Engineer: The target is a YebC/PmpR family DNA-binding transcriptional regulator from Carnobacteriaceae: MEIALLLEITDFQQAVVYSPQTKKDYSVELTADQAELYQSMLESIENDEDVYVHFDKENMQLTYLDSE

The starting antibody Fv, with its heavy (HC) and light (LC) chains each numbered sequentially, is: VH: EVQLVESGGGLVQPGGSLRLSCAASGFTLDGNYMNWVRQAPGKGLEWVGEIFNLYGDETTHYAESVKGRFTISRDDSKNSLYLQMNSLKTEDTAVYYCARELVYTPYPRTDDERKEPWGQGTTVTVSS VL: DIVMTQTPLSLSVTPGQPASISCKSSQSLNPRQSRRLFNWVLQKPGQSPQRLIYEASNRDSGVPDRFSGSGSGTDFTLKISRVEAEDVGVYYCMQTSAPITFGQGTKLEIK

Folding the sequences together gives this model.
């Protein structure tokens, strides 16, 4: 599990993320709920702000670890 | 204090081997990129290679000029980084530095946590 | 590999005068992270390299405020508002978005 930069959501339910740990881009499928959430996050940030997500590289999926 | 100290340099003939050490203090190697960088006499800085290790997952990468001849390793019990240099050539003559490279994170760091030290360097001379 | 190109390669400055060093990368370092993956390194005479500016514009601890960095994308600049004798050395730009590469260095001398 690592933190990655969300670069864009390209097609329906595809996200491109950058891993500072591996220095590589990854294309990850999203659920419909994830796509809606992360698209909303990208639209709500100001210039020069970034959206960071939890990335499970072994399973090639994005996770959002809640403190709940 | 966060510090790196290289050792093991010396004079060696072409085709010879040499092993450099880099001792780290004030931080653990785990979770950091550790880099070897060299500087030939009167020249600029040239990256040699890197090692990243987190919880036993180790990756290494090398400059094309040293690939197959140089190997980077580490010993966590001694908090030390090594550069094994084989089949040395005269163009490998340089001062060799180790340097810490932090993995970027969006979370703020203190001045001490943000440090990316270089060692003092150790000199390798490859000459007949 | 990403090629970093510095200009000028040598700079001779009267004390108290400004200096400026340019660094251009052969490609954008990262579409949205270019500043975060760009550093300036100073090697003073007889010393090892030391980071001067991180994330394109942040001074490391102990670096005087006469040093400022700027830029993004492929174009980065280091400025010294008033050069002092202690500023002599070789300045390297450095990128960390891929395997590390450095510029050729800019030697700063006092006139």
């Amino acid at each position: 599990m690592e933190i990655a930069l969300l670069l864009e959501i390209t097609d329906f339910q595809q996200a491109v993320v950058y891993s500072p740990q591996t220095k590589k881009d990854y294309s990850v499928e999203l659920t419909a709920d994830q796509a809606e959430l992360y698209q909303s996050m990208l639209e709500s940030i100001e210039n020069d702000e970034d959206v960071y997500v939890h990335f499970d590289k072994e399973n090639m999926q994005l996770t959002y670890l809640d403190s709940e | 204090e966060v510090q790196l100290v290289e050792s093991g340099g010396g004079l060696v003939q072409p085709g010879g081997s040499l092993r450099l050490s880099c001792a780290a203090s004030g931080f653990t190697l785990d979770g950091n990129y550790m880099n070897w960088v060299r500087q030939a006499p009167g020249k600029g800085l040239e990256w040699v290679g890197e090692i990243f290790n987190l919880y036993g997952d180790e990756t290494t990468h090398y400059a094309e000029s040293v690939k197959g001849r140089f190997t980077i390793s580490r010993d966590d019990s001694k908090n030390s980084l090594y550069l094994q240099m084989n089949s040395l050539k005269t163009e490998d003559t340089a001062v060799y530095y180790c340097a810490r490279e932090l993995v970027y994170t969006p979370y703020p760091r203190t001045d001490d946590e943000r440090k990316e030290p270089w060692g003092q360097g150790t000199t390798v001379t490859v000459s007949s | 590999d990403i090629v970093m190109t510095q200009t000028p390669l040598s700079l001779s400055v009267t004390p108290g005068q400004p200096a400026s060093i340019s660094c251009k990368s052969s490609q954008s370092l990262n579409p949205r992270q270019s500043r975060r993956l760009f550093n300036w390194v100073l090697q003073k005479p007889g010393q090892s390299p030391q980071r001067l500016i991180y994330e394109a514009s942040n001074r490391d601890s102990g670096v005087p405020d006469r040093f400022s960095g700027s830029g993004s994308g492929t174009d980065f600049t280091l400025k010294i508002s008033r050069v002092e004798a202690e500023d002599v050395g070789v300045y390297y730009c450095m990128q960390t978005s891929a395997p590390i590469t450095f510029g050729q260095g800019t030697k700063l001398e006092i006139k």

Analyst: All structures and binding effects here are computed from modelled interfaces, not measured.

Engineer: What does HC Y104F + LC I100H do? HC Y104 rests against target P20 and Y52 and hydrogen-bonds to the latter, while LC I100 has no steady contact.

Analyst: Predicted binding is essentially unchanged, so the start remains the current lead. HC F104 keeps the packing without the hydrogen bond, and LC H100 bonds to target K23. Either the hydroxyl matters little or the new bond offsets its loss.

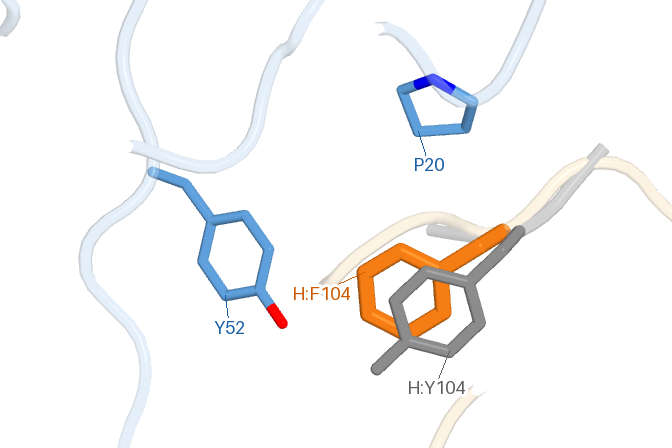
HC Y104F beside target P20 and Y52, with the old side chain gray, the new one orange and target residues blue. Only one of the repeated predictions is pictured each time, with dashes for its possible hydrogen bonds; the text counts only contacts that most of the models share.

Engineer: And HC Y104W + HC P106F? That replaces the same tyrosine and a proline lying against target I3 and Y52.

Analyst: It is expected to hurt. No reliable pose emerges, so crowding by the larger rings is only a guess.

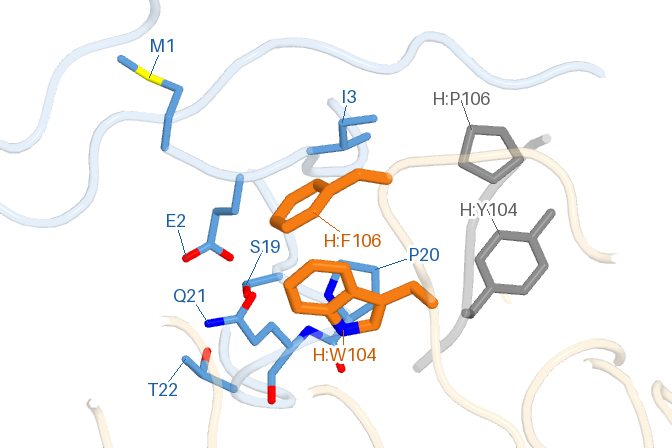
HC Y104W + HC P106F laid onto the earlier design's pose, near target I3, P20 and Q21.

Engineer: What about HC V103Q + HC Y104M? Both original residues touch target P20, and the valine also meets Q21.

Analyst: Predicted binding is reduced. The new side chains cannot be placed with confidence, though their flexibility may suit this patch poorly.

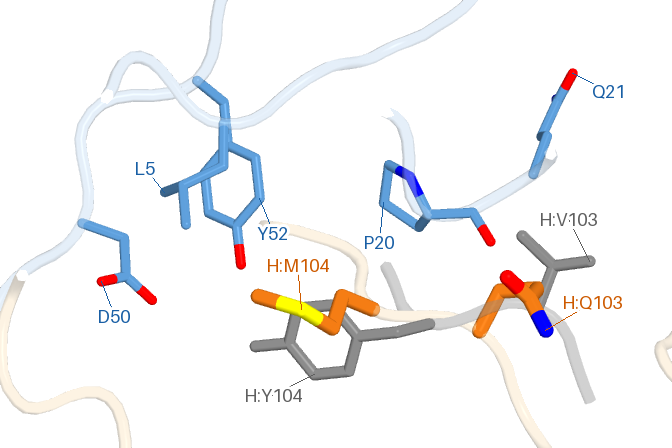
HC V103Q + HC Y104M with target L5, P20, Q21, D50 and Y52.

Engineer: Next is HC Y33W + LC S97W. HC Y33 contacts target Q21 and K23 and bonds to the Q21 backbone. LC S97 only grazes target Y18 and K23.

Analyst: A predicted gain makes this variant the current lead. HC W33 spans target Q21, T22 and K23 and hydrogen-bonds to the P20 backbone. LC W97 lies against target L7 and Y18, its backbone bonding to Y18. The larger rings probably bury more surface, but neither can take the credit alone.

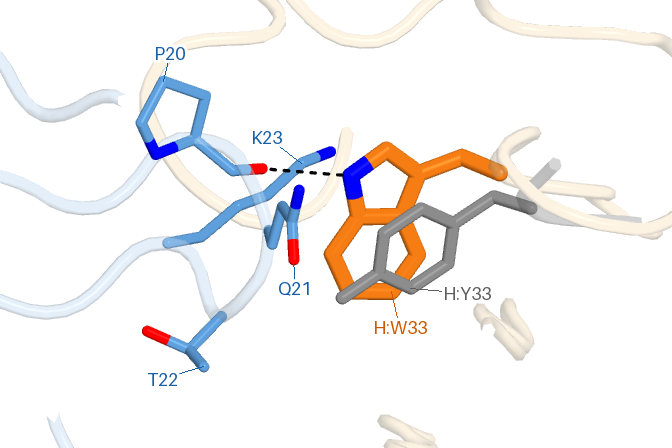
HC Y33W with target P20, Q21, T22 and K23.

Engineer: How does HC F52L + LC W97S fare? HC F52 sits against target Q21, and LC W97 has those L7 and Y18 contacts.

Analyst: The predicted loss is large, and there is no trustworthy pose. Removing aromatic surface from both chains is a plausible cause.

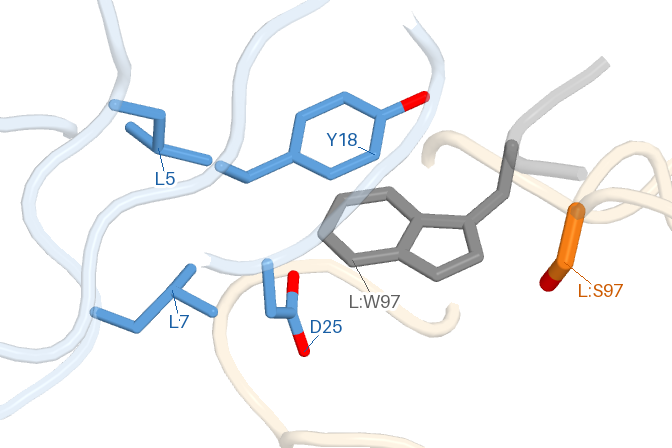
LC W97S with target L5, L7, Y18 and D25.

Engineer: Take HC Y104P + LC Q33L. HC Y104 now touches target L5, P20 and Y52 and hydrogen-bonds to D50 and Y52. LC Q33 lies along target D48 to D50, bonding to the backbone.

Analyst: Predicted binding is improved, and this becomes the current lead. HC P104 keeps contact with target L5 and P20, while the HC T105 backbone bonds to target Y52. LC L33 shifts to target L7 and Y18, joined there by LC N30 and LC L37. Nonpolar contact with these strands may outweigh the lost polar bonds.

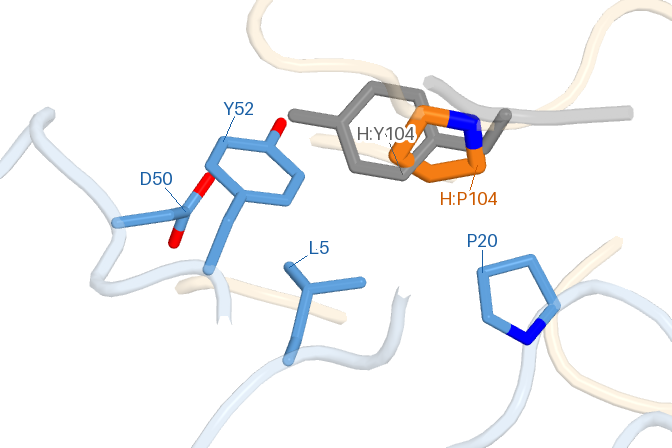
HC Y104P with target L5, P20, D50 and Y52.

Engineer: What of HC Y107S + LC L29Q + LC T96M? HC Y107 contacts target I3, LC L29 brushes target D25, and the LC T96 backbone bonds to target K23.

Analyst: Together they are expected to help, and all three enter the current lead. HC S107 has no steady contact, LC Q29 skims target L7 and D25, and LC M96 skims target Y18 and K23. HC P104 gains packing with target Y52, but the contacts offer no clear explanation.

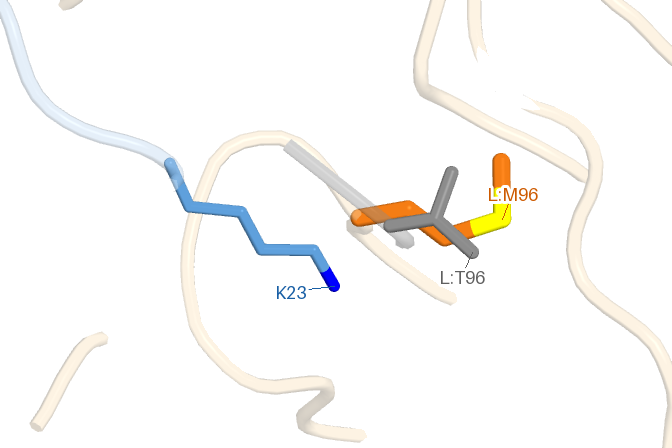
LC T96M with target K23.

Engineer: Then LC Q29Y + LC L33F? The glutamine makes only that light contact, and the leucine sits on target L7 and Y18.

Analyst: This is predicted to weaken binding sharply. LC Y29 hydrogen-bonds to target D25, but LC F33 trades target L7 for L5, and LC N30 also loses its packing with L7. The rings may be too bulky for the loop's previous fit.

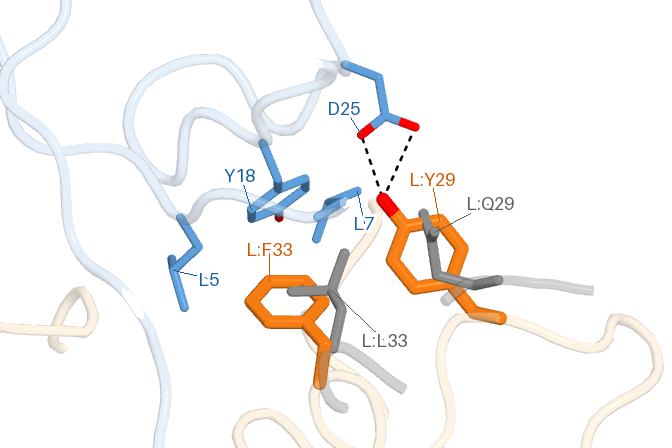
LC Q29Y + LC L33F with target L5, L7, Y18 and D25.

Engineer: How about LC W97S + LC I100R? The tryptophan's backbone bonds to target Y18, and the isoleucine hardly reaches target K23.

Analyst: That gives a predicted loss. LC S97 lacks the bond, LC R100 finds no steady partner, and LC L37 comes off target Y18. The tryptophan may help position the loops around Y18, though an arginine near target K23 could also be costly.

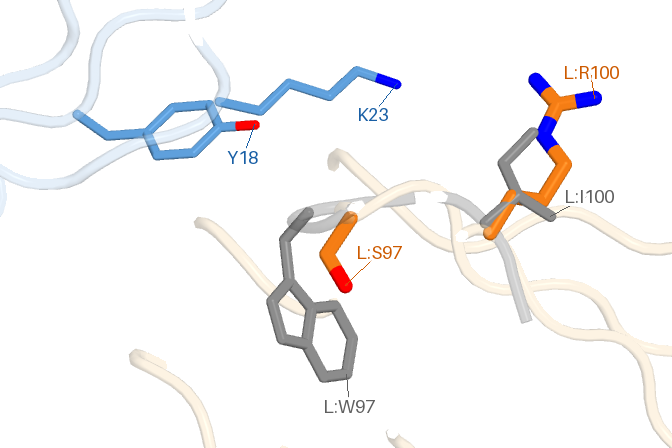
LC W97S + LC I100R with target Y18 and K23.

Engineer: Consider HC F52N + LC Q29Y + LC A98D. HC F52 leans on target Q21. LC Q29 grazes target L7 and D25, and LC A98 grazes target Y18 and K23.

Analyst: Predicted binding is greatly reduced. HC N52 bonds to the target Q21 backbone, while the new LC residues make little or no contact. HC P104 leaves target L5, and LC W97 loses its bond to target Y18. The new polar bond apparently cannot repay those losses.

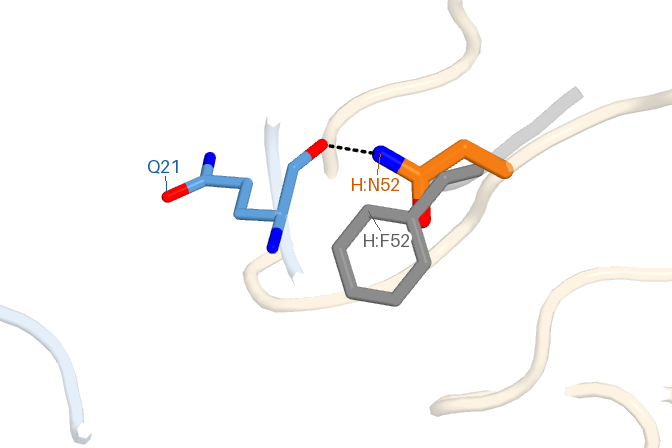
HC F52N with target Q21.

Engineer: What happens with HC E50R + LC R35M? HC E50 forms a salt bridge with target K23, and LC R35 brushes target N47 and D48.

Analyst: It is expected to hurt badly. HC R50 puts a positive charge beside target K23, probably turning attraction into repulsion. LC M35 stays peripheral.

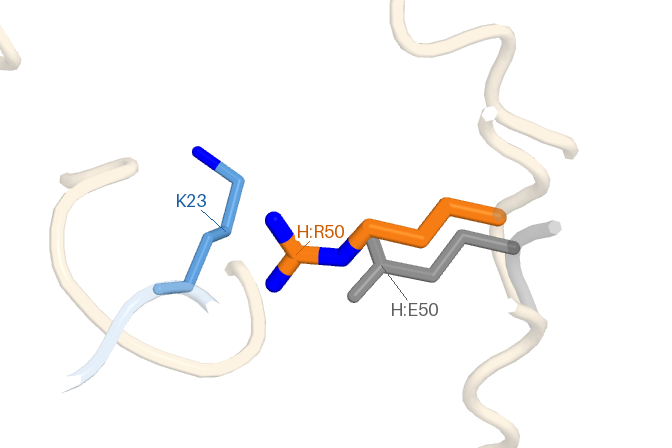
HC E50R with target K23.

Engineer: And HC P106N + LC L33I? The proline touches target Y52, and the leucine touches target L7 and Y18.

Analyst: A large predicted loss follows. Both replacements keep those contacts, and LC I33 adds target L5, yet HC P104 loses target L5 and Y52. Losing proline's rigidity or moving the side-chain branch may disturb the neighboring fit.

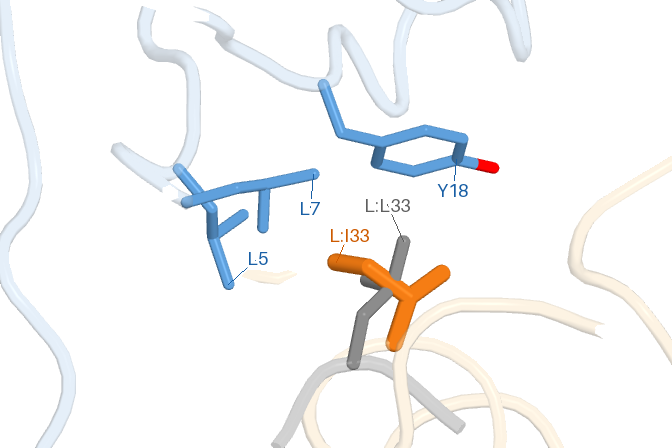
LC L33I with target L5, L7 and Y18.

Engineer: What about HC E101D + LC R32P? HC E101 also forms a salt bridge with target K23. LC R32 rests on target I45 and bonds to the backbone of E46 and E49.

Analyst: Predicted binding falls steeply, and the pose is uncertain. Aspartate may be too short for the bridge, and proline cannot donate arginine's hydrogen bonds.

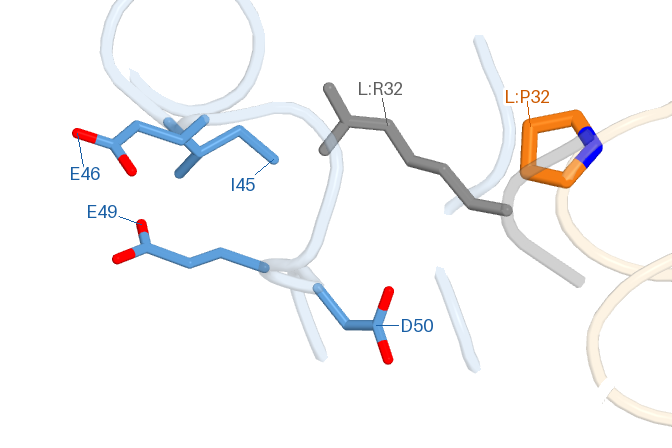
LC R32P with target I45, E46, E49 and D50.

Engineer: Next comes HC F52Y + LC L37W. The old residues contact target Q21 and Y18, respectively.

Analyst: The pair is predicted to weaken binding greatly. HC Y52 still meets target Q21. LC W37 spreads over target L5, Y18 and P20, while HC P104 loses L5. The tryptophan may compete for that space, although the added hydroxyl could contribute.

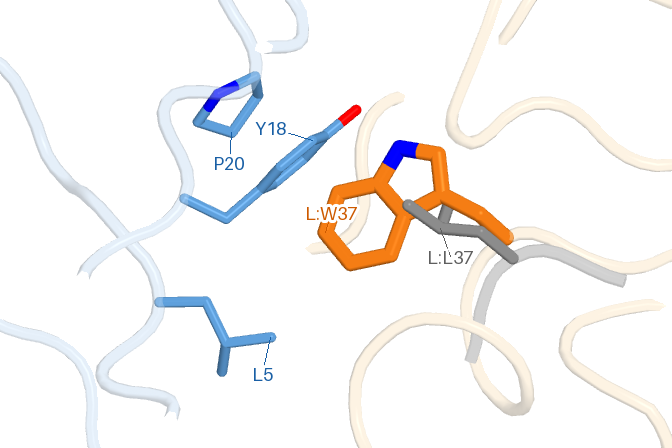
LC L37W with target L5, Y18 and P20.

Engineer: How does HC R109L + LC M96T compare? The arginine has no steady contact, and the methionine skims target Y18 and K23.

Analyst: Predicted binding is about the same, so the current lead stays. HC L109 remains out of steady contact, and LC T96 skims the same residues. Neither side chain seems to carry much of the interface.

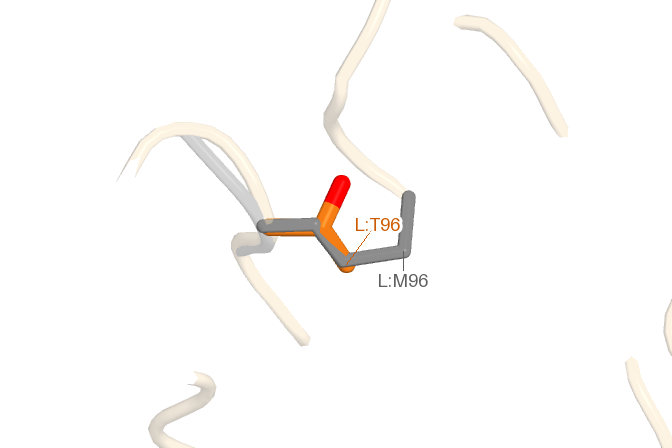
LC M96T, with no target residue close enough to draw.

Engineer: Take HC W33Y + LC L37W + LC A98K. HC W33 covers target Q21 and K23 and bonds to the P20 backbone. LC L37 sits on target Y18, and LC A98 grazes target Y18 and K23.

Analyst: The predicted loss is large. HC Y33 bonds to the target Q21 backbone instead but packs only against K23. LC W37 adds target L5, and LC K98 bonds to the target K23 backbone. HC P104 again loses target L5, and HC T105 loses its bond to target Y52, which again suggests crowding by LC W37 without isolating it.

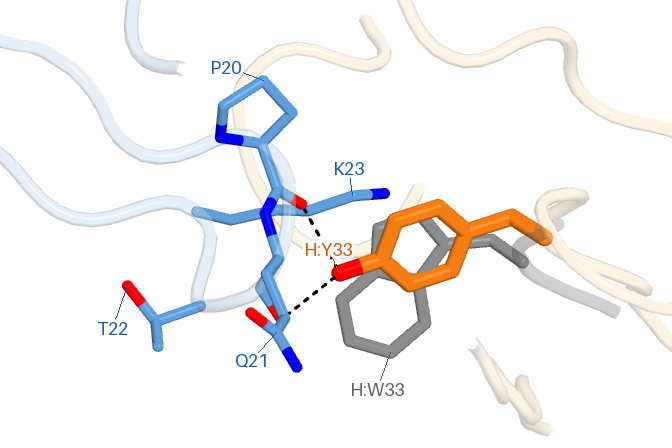
HC W33Y with target P20, Q21, T22 and K23.

Engineer: What does HC E101S + LC R35Y do? The glutamate pairs with target K23, and the arginine lightly touches target N47 and D48.

Analyst: Predicted binding is much reduced. HC S101 scarcely reaches target K23, LC Y35 only brushes target N47, and HC P104 loses target P20 and Y52. The missing salt bridge is a likely contributor.

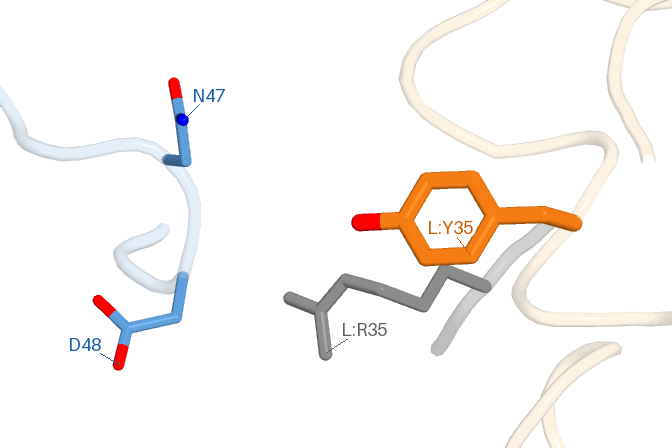
LC R35Y with target N47 and D48.

Engineer: And LC R36Y + LC M96W? LC R36 forms a salt bridge with target D50 and bonds to the D48 backbone. LC M96 grazes target Y18 and K23.

Analyst: These substitutions are expected to hurt considerably. No dependable pose is available, but tyrosine cannot supply the positive charge, and tryptophan may be too large.

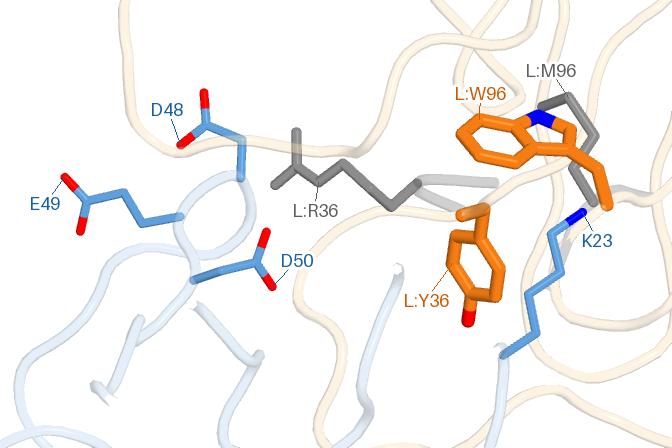
LC R36Y + LC M96W laid onto the earlier design's pose, with target K23, D48, E49 and D50.

Engineer: Which variant ranks highest overall?

Analyst: The one carrying HC Y33W + HC Y104P + HC Y107S + LC L29Q + LC Q33L + LC T96M + LC S97W. Its predicted binding is far better than the start's, and its interface is modelled with confidence. Its sequence is: VH: EVQLVESGGGLVQPGGSLRLSCAASGFTLDGNWMNWVRQAPGKGLEWVGEIFNLYGDETTHYAESVKGRFTISRDDSKNSLYLQMNSLKTEDTAVYYCARELVPTPSPRTDDERKEPWGQGTTVTVSS VL: DIVMTQTPLSLSVTPGQPASISCKSSQSQNPRLSRRLFNWVLQKPGQSPQRLIYEASNRDSGVPDRFSGSGSGTDFTLKISRVEAEDVGVYYCMQMWAPITFGQGTKLEIK

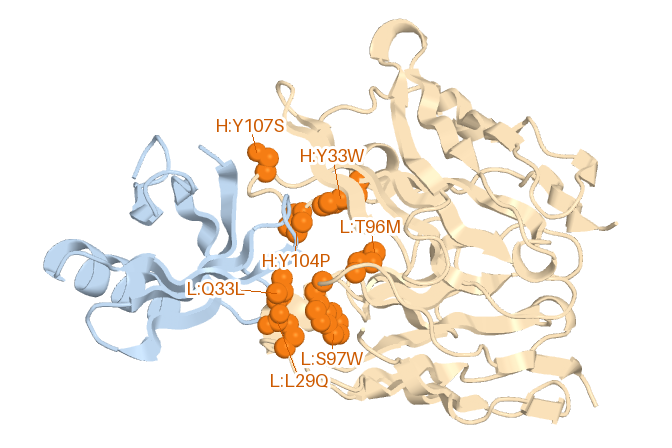
The whole final complex, with the target pale blue, the binder pale orange and side chains that differ from the start as orange spheres.

Engineer: So what does this target want from a binder?

Analyst: Substitutions always came in groups, so individual roles are inferred. The predictions favor matched charges: glutamates at HC 50 and HC 101 around target K23, and arginines at LC 32 and LC 36 along the target's acidic loop from I45 to D50. They also favor aromatic residues, with HC W33 and HC F52 around target Q21 and LC W97 beside target Y18.

Over target L5, L7, Y18, P20 and Y52, they favor compact nonpolar side chains: prolines at HC 104 and HC 106, and leucines at LC 33 and LC 37. They argue against reversing, removing or shortening the paired charged side chains, and against larger rings at LC 29, LC 33 or LC 37. Several variants add a contact yet lose predicted binding, so a new contact is best judged together with what its neighbors give up.